A single valine on a strand of Gp65, a protein from Burkholderiaceae, touches four aromatic side chains of our starting nanobody. What does the surface around that valine want from a binder?

The Gp65 target: MSEIACIELSSVPAPLVSCAARRVDGKSGDRVIAFNGCPVVGREVDGGEIEFSFPRTIEIRESLIDWMLYWGIPFRVMP

The starting nanobody: EVQLVESGGGVVQPGGSLRLSCAASGFTSSSIWMHWVRQAPGKGPEWVSSIFGDYDFELYADSVKGRFTISRDNSKNTLYLQMNSLRPEDTALYYCARTLLFPGGGFSGGGKFGYSSQGTLVTVSS

Every structure and binding effect here is computed, and none is measured. Numbering runs sequentially along each chain, without an antibody scheme, and mutations are always in the nanobody.

The valine is target V41, and the binder meets it with W33, F52, Y55 and F57. The binder also reaches a target loop around G37 and a helix carrying E59 and I60. This design is our first lead.

## Mutant 1

Binder F57 lies across target A21, R22, R23, V32, A34 and V41, while F102 grazes target G37 and F113 touches the helix. What happens with F to Y at position 57, F to L at position 102 and F to Y at position 113?

Prediction: The mutant scores far below the current lead. No reliable pose emerges, so we cannot tell which mutation is responsible.

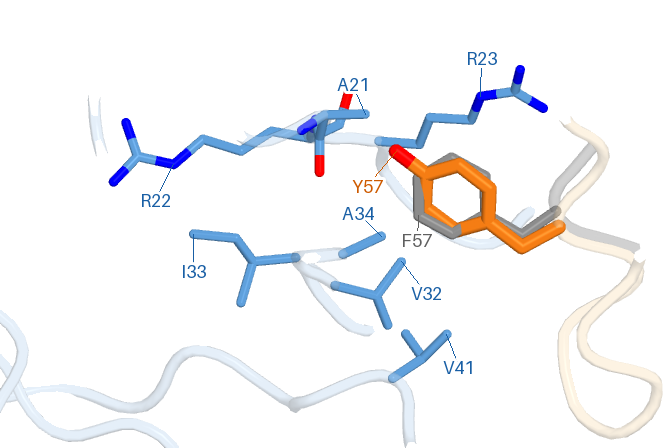
F to Y at position 57 near target R23, V32 and V41, with the old side chain gray, the new one orange and target residues blue. In every panel, a dashed line is a polar contact in that particular model; the text counts only contacts that most of the models share.

## Mutant 2

Binder I32 rests on target I60, and L101 on target G37. How do I to L at position 32 and L to N at position 101 fare?

Prediction: They are expected to reduce affinity. The pose is uncertain, but reshaping one nonpolar contact and making another polar may loosen the fit.

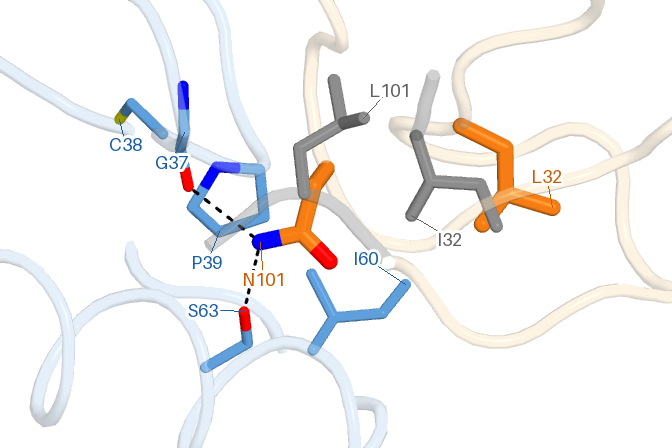
I to L at position 32 and L to N at position 101, near target G37 and I60.

## Mutant 3

Binder Y55 covers target D25, V32 and V41. What follows from Y to R at position 55, with L to H at position 101 beside target G37?

Prediction: This pair scores below the current lead and has no dependable pose. Arginine could in principle pair with target D25, but perhaps replaces a ring poorly against two valines.

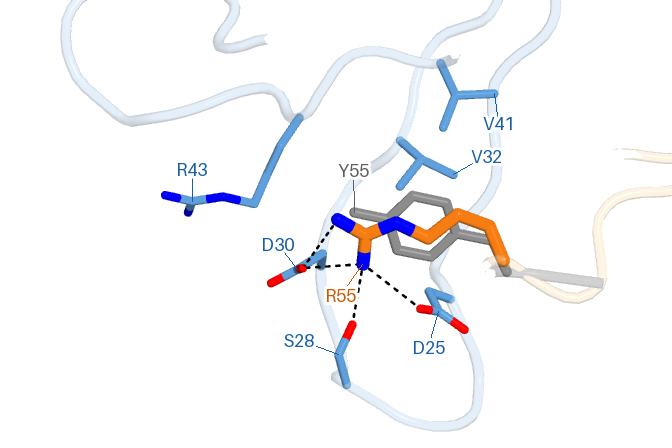
Y to R at position 55, near target D25, V32 and V41.

## Mutant 4

Binder I32 touches target I60, and F52 leans on target V40 and V41. What about I to Y at position 32 and F to K at position 52?

Prediction: Scoring far above the starting design, this mutant becomes the current lead. Y32 keeps the I60 contact and hydrogen-bonds to target E59. Binder K52 and W33 bond to the backbone of target P39, and binder D54 to that of target V41. These added hydrogen bonds probably contribute, though neither mutation can be credited alone.

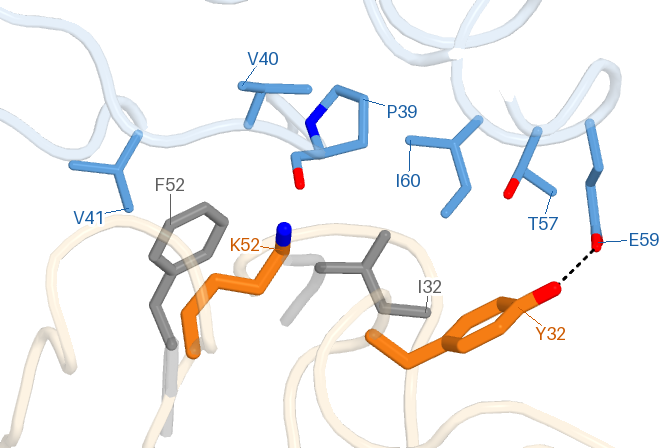
I to Y at position 32 and F to K at position 52, near target P39, V41, E59 and I60.

## Mutant 5

Binder F57 spans the target strands, and E58 makes a backbone hydrogen bond to target R23. Where do F to W at position 57 and E to Y at position 58 take us?

Prediction: They are expected to reduce affinity sharply. The complex cannot be placed reliably; two larger neighbors might crowd the strands.

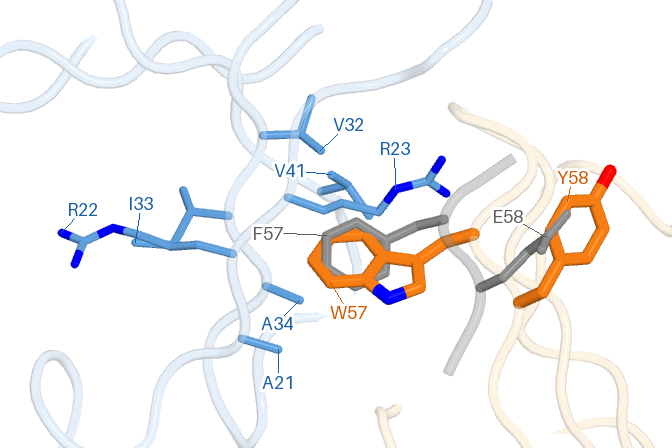
F to W at position 57 and E to Y at position 58, near target A21, R23 and V32.

## Mutant 6

Binder L101 touches target G37 and P39. Binder F102 contacts target A21, A34 and F35, and bonds backbone to backbone with G37 and C38. What do L to F at position 101 and F to H at position 102 do?

Prediction: The result scores below the current lead. F101 retains only target G37, and H102 touches target N36 without those backbone bonds. Losing that hold on the loop plausibly outweighs a new hydrogen bond from binder Y55 to target D30.

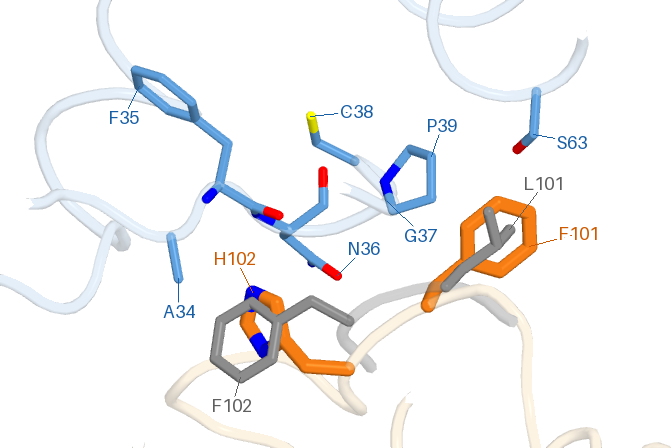
L to F at position 101 and F to H at position 102, near target N36, G37 and P39.

## Mutant 7

Binder S31 brushes target T57 and I60, L101 meets target G37 and P39, and P103 has no steady partner. What comes of S to D at position 31, L to I at position 101 and P to L at position 103?

Prediction: Together they are expected to enhance affinity greatly, and all three are carried forward. D31 hydrogen-bonds to target T57 and rests against I60, I101 contacts target G37 and C38, and L103 skims target N36. Aspartate suits a threonine hydroxyl, but its share of the gain is unknown.

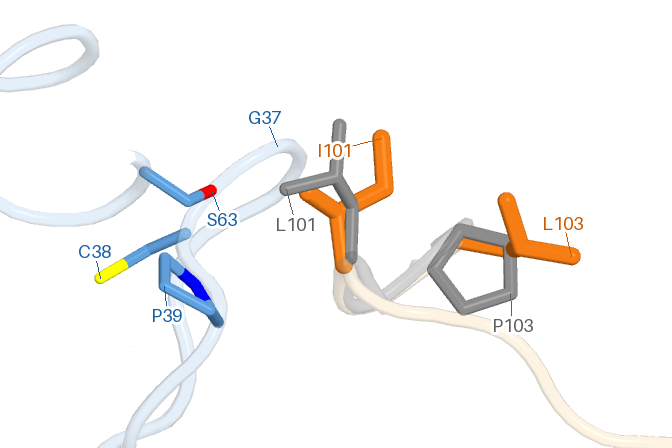
L to I at position 101 and P to L at position 103, near target G37, C38 and P39.

## Mutant 8

Binder E58 bonds through its backbone to target R23, while G114 makes no lasting contact. How would you judge E to T at position 58 and G to D at position 114?

Prediction: The mutant scores above the current lead and replaces it. T58 keeps the backbone bond, and binder W33 regains packing against target P39. D114 sits near target E59, where like charges should repel, so the contacts do not readily explain the gain.

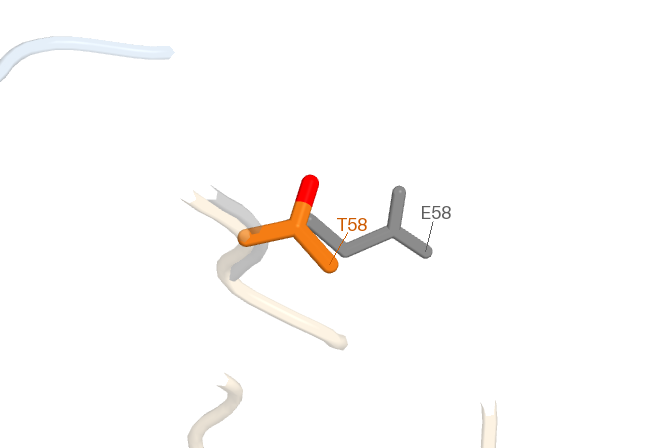
E to T at position 58, with no target residue close enough to draw.

## Mutant 9

Binder D54 touches target V41 and bonds to its backbone, while Y55 and F57 cover the strands. What if we combine D to Y at position 54, Y to W at position 55 and F to W at position 57?

Prediction: The combination scores far below the current lead. Both tryptophans keep the old contacts, but Y54 loses its hold, and the hydrogen bonds from binder W33 and T58 vanish. Extra ring area apparently cannot replace those bonds.

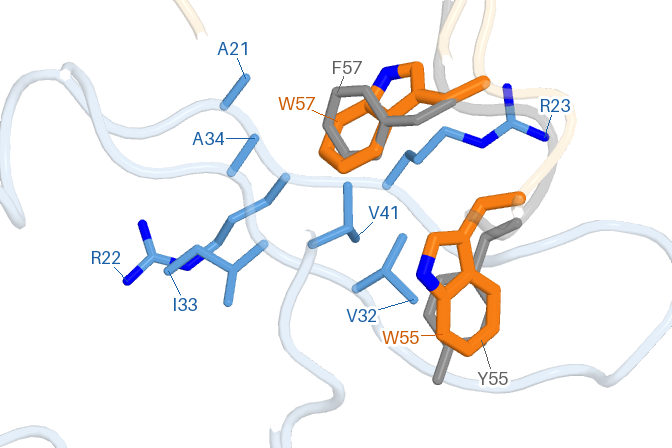
Y to W at position 55 and F to W at position 57, near target R23, V32 and V41.

## Mutant 10

Binder D54 holds target V41, and L100 lies against target E59, I60 and S63. What is the effect of D to R at position 54 and L to F at position 100?

Prediction: A large reduction in affinity is expected. R54 bonds to target S53 in place of V41, and F100 touches only target E59, suggesting that two anchors weaken at once.

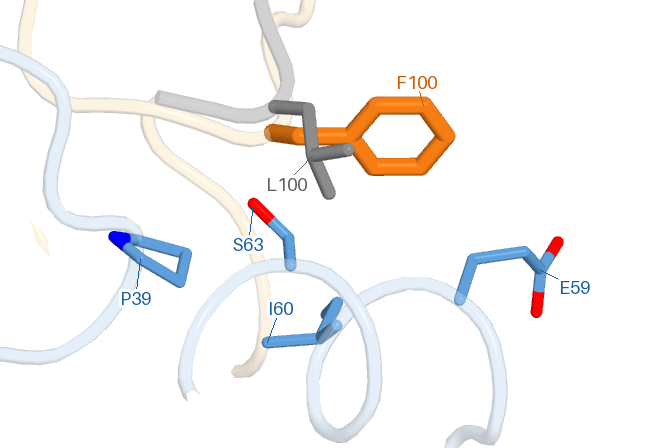
L to F at position 100, near target E59, I60 and S63.

## Mutant 11

Binder L100 sits on the target helix, and G109 has no stable contact. How about L to D at position 100 and G to N at position 109?

Prediction: This mutant scores below the current lead. N109 stays unengaged, while D100 gives up the helix packing and brings negative charge near target E59, a likely source of the loss.

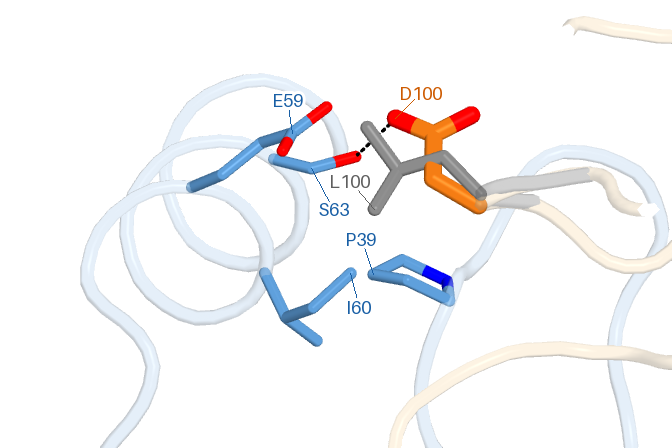
L to D at position 100, near target E59, I60 and S63.

## Mutant 12

Binder Y55 contacts target D25, V32 and V41, and L100 the helix. What do you expect from Y to A at position 55 and L to Q at position 100?

Prediction: The pair scores far below the current lead, without a trustworthy pose. Removing a ring and making a leucine polar presumably sacrifices packing on both patches.

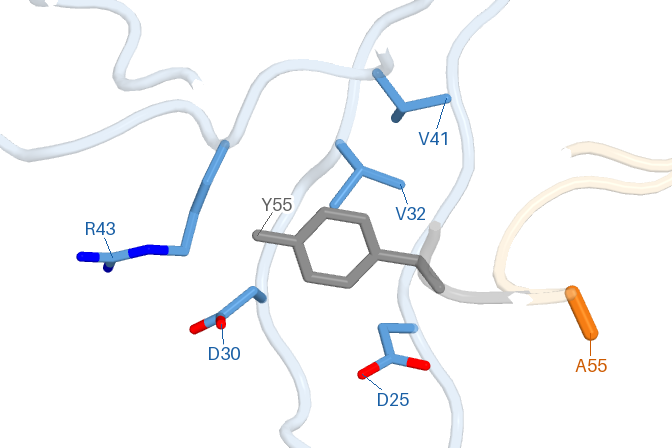
Y to A at position 55, laid onto the earlier design's pose near target D25, V32 and V41.

## Mutant 13

Binder I101 rests on target G37, and L103 grazes target N36. What happens with I to G at position 101 and L to P at position 103?

Prediction: These mutations are expected to reduce affinity. Both new residues only skim the target loop, and binder L100 loses target I60. Glycine, lacking a side chain, may leave this binder segment less well supported.

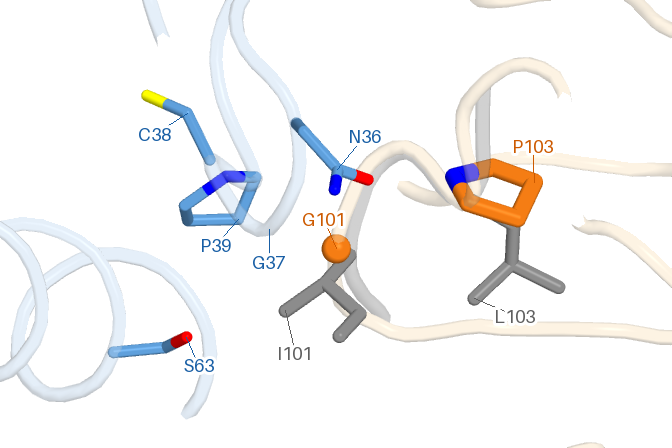
I to G at position 101 and L to P at position 103, near target N36, G37 and P39.

## Mutant 14

Binder S29, G111 and K112 have no steady target partners. What do S to I at position 29, G to S at position 111 and K to G at position 112 change?

Prediction: The mutant scores about level with the current lead, which stays. The new residues also make no lasting contact, which probably explains the tolerance.

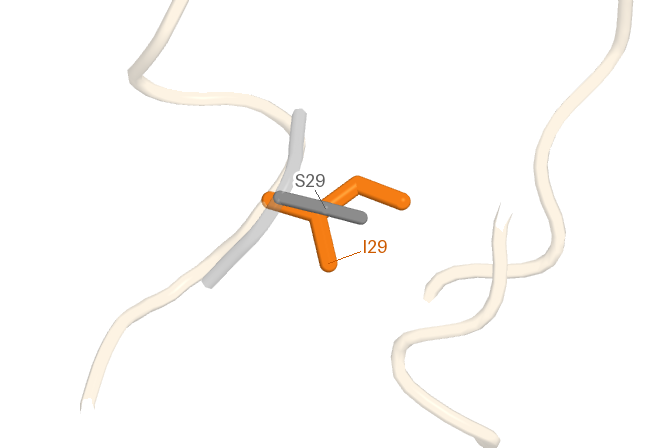
S to I at position 29, with no target residue close enough to draw.

## Mutant 15

Binder D54 and Y55 both touch target V41. How does the design respond to D to V at position 54 and Y to N at position 55?

Prediction: It scores far below the current lead, and its pose is unresolved. Valine has no side-chain hydrogen bond to offer and asparagine has no ring, so the grip around V41 may fail.

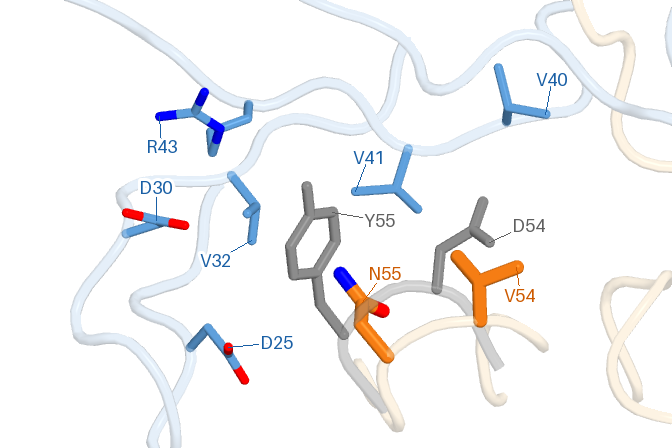
D to V at position 54 and Y to N at position 55, laid onto the earlier design's pose near target D25, V32 and V41.

## Mutant 16

Binder F57 spreads over the strands, while L59 brushes target A21 and R23. What follows from F to S at position 57 and L to D at position 59?

Prediction: They are expected to reduce affinity greatly. No convincing pose is found, and serine is probably too small and polar to cover this largely nonpolar patch.

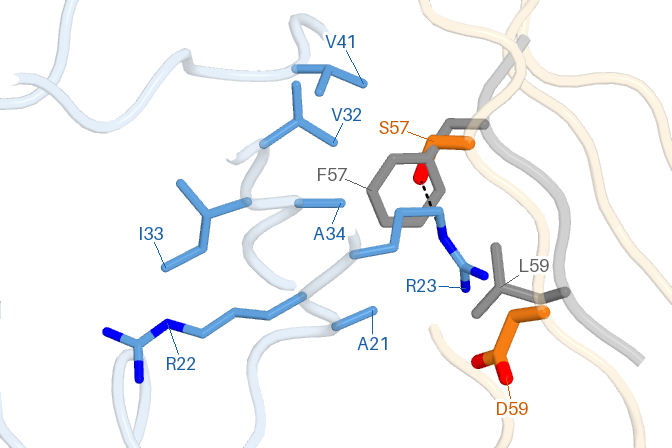
F to S at position 57 and L to D at position 59, near target A21, R23 and A34.

## Mutant 17

Binder Y55 covers target D25, V32 and V41, and F102 engages both strands and loop. What about Y to R at position 55 with F to Y at position 102?

Prediction: This pair scores far below the current lead, with no reliable pose. Both mutants containing R55 lose ground, which casts suspicion on arginine, though the added hydroxyl at position 102 may also fit poorly.

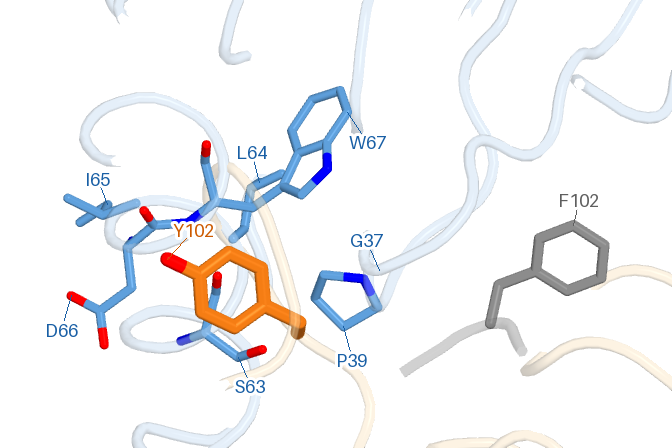
F to Y at position 102, laid onto the earlier design's pose near target G37, P39 and S63.

## Mutant 18

Binder Y32 bonds to target E59 and leans on I60; L59 grazes target A21 and R23, and L103 target N36. How do Y to R at position 32, L to V at position 59 and L to Y at position 103 fare?

Prediction: The trio scores below the current lead. R32 forms a salt bridge with target E59 but loses I60, while binder V59 and Y103 remain peripheral. An exposed charge pair may be worth less than the ring's packing.

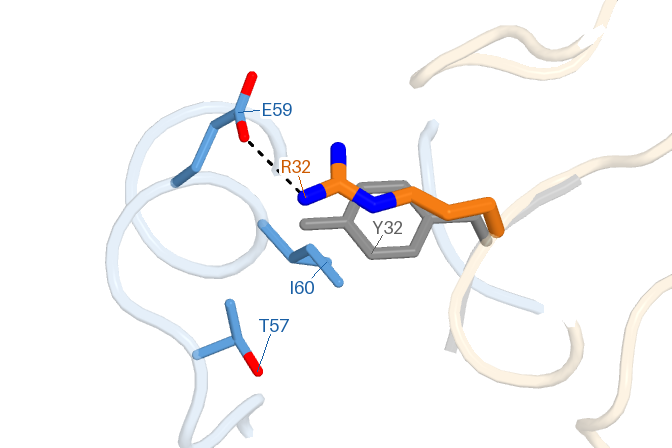
Y to R at position 32, near target T57, E59 and I60.

## Mutant 19

Binder D54 bonds to the backbone of target V41, and L100 meets the helix. What results from D to S at position 54 and L to H at position 100?

Prediction: A steep reduction in affinity is expected, and the pose is uncertain. Serine may be too short to keep the bond, and histidine too polar for target I60.

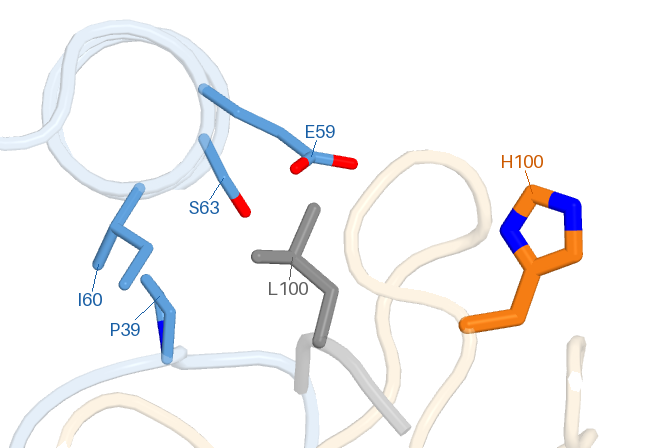
L to H at position 100, laid onto the earlier design's pose near target E59, I60 and S63.

## What does Gp65 want from a binder?

The best design combines the mutations of mutants 4, 7 and 8. It scores far above the start and has a confidently predicted interface.

Its sequence: EVQLVESGGGVVQPGGSLRLSCAASGFTSSDYWMHWVRQAPGKGPEWVSSIKGDYDFTLYADSVKGRFTISRDNSKNTLYLQMNSLRPEDTALYYCARTLIFLGGGFSGGGKFDYSSQGTLVTVSS

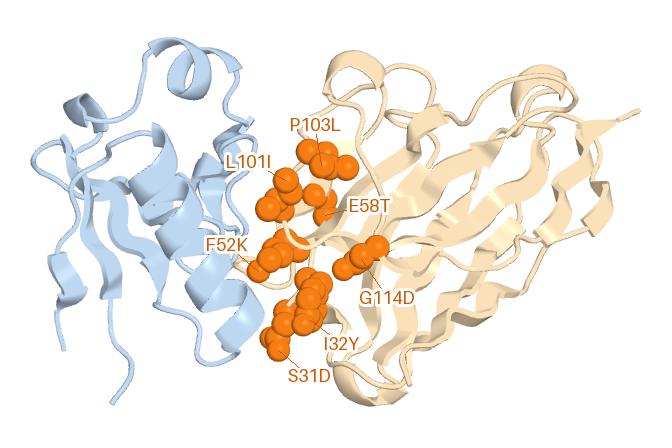
The final complex, with the target pale blue, the binder pale orange and side chains that differ from the start as orange spheres.

Over the target strands and V41, the predictions favor aromatic side chains, specifically binder W33, Y55 and F57. They also favor hydrogen bonds to the target loop's backbone, supplied by binder W33, the short acidic D54 and the main chain of F102. Hydrophobic I101 and F102 lie against that loop, K52 touches target V41, and T58 keeps a backbone bond to target R23.

At the helix, the predictions favor leucine at binder position 100 and tyrosine at position 32, which both bonds to target E59 and covers I60.

They disfavor small or charged replacements for the rings at positions 55 and 57, enlarging F57, replacing D54, and polar or bulkier residues at positions 100 to 102. Because every mutant carries several mutations, each of these preferences remains an inference from combinations.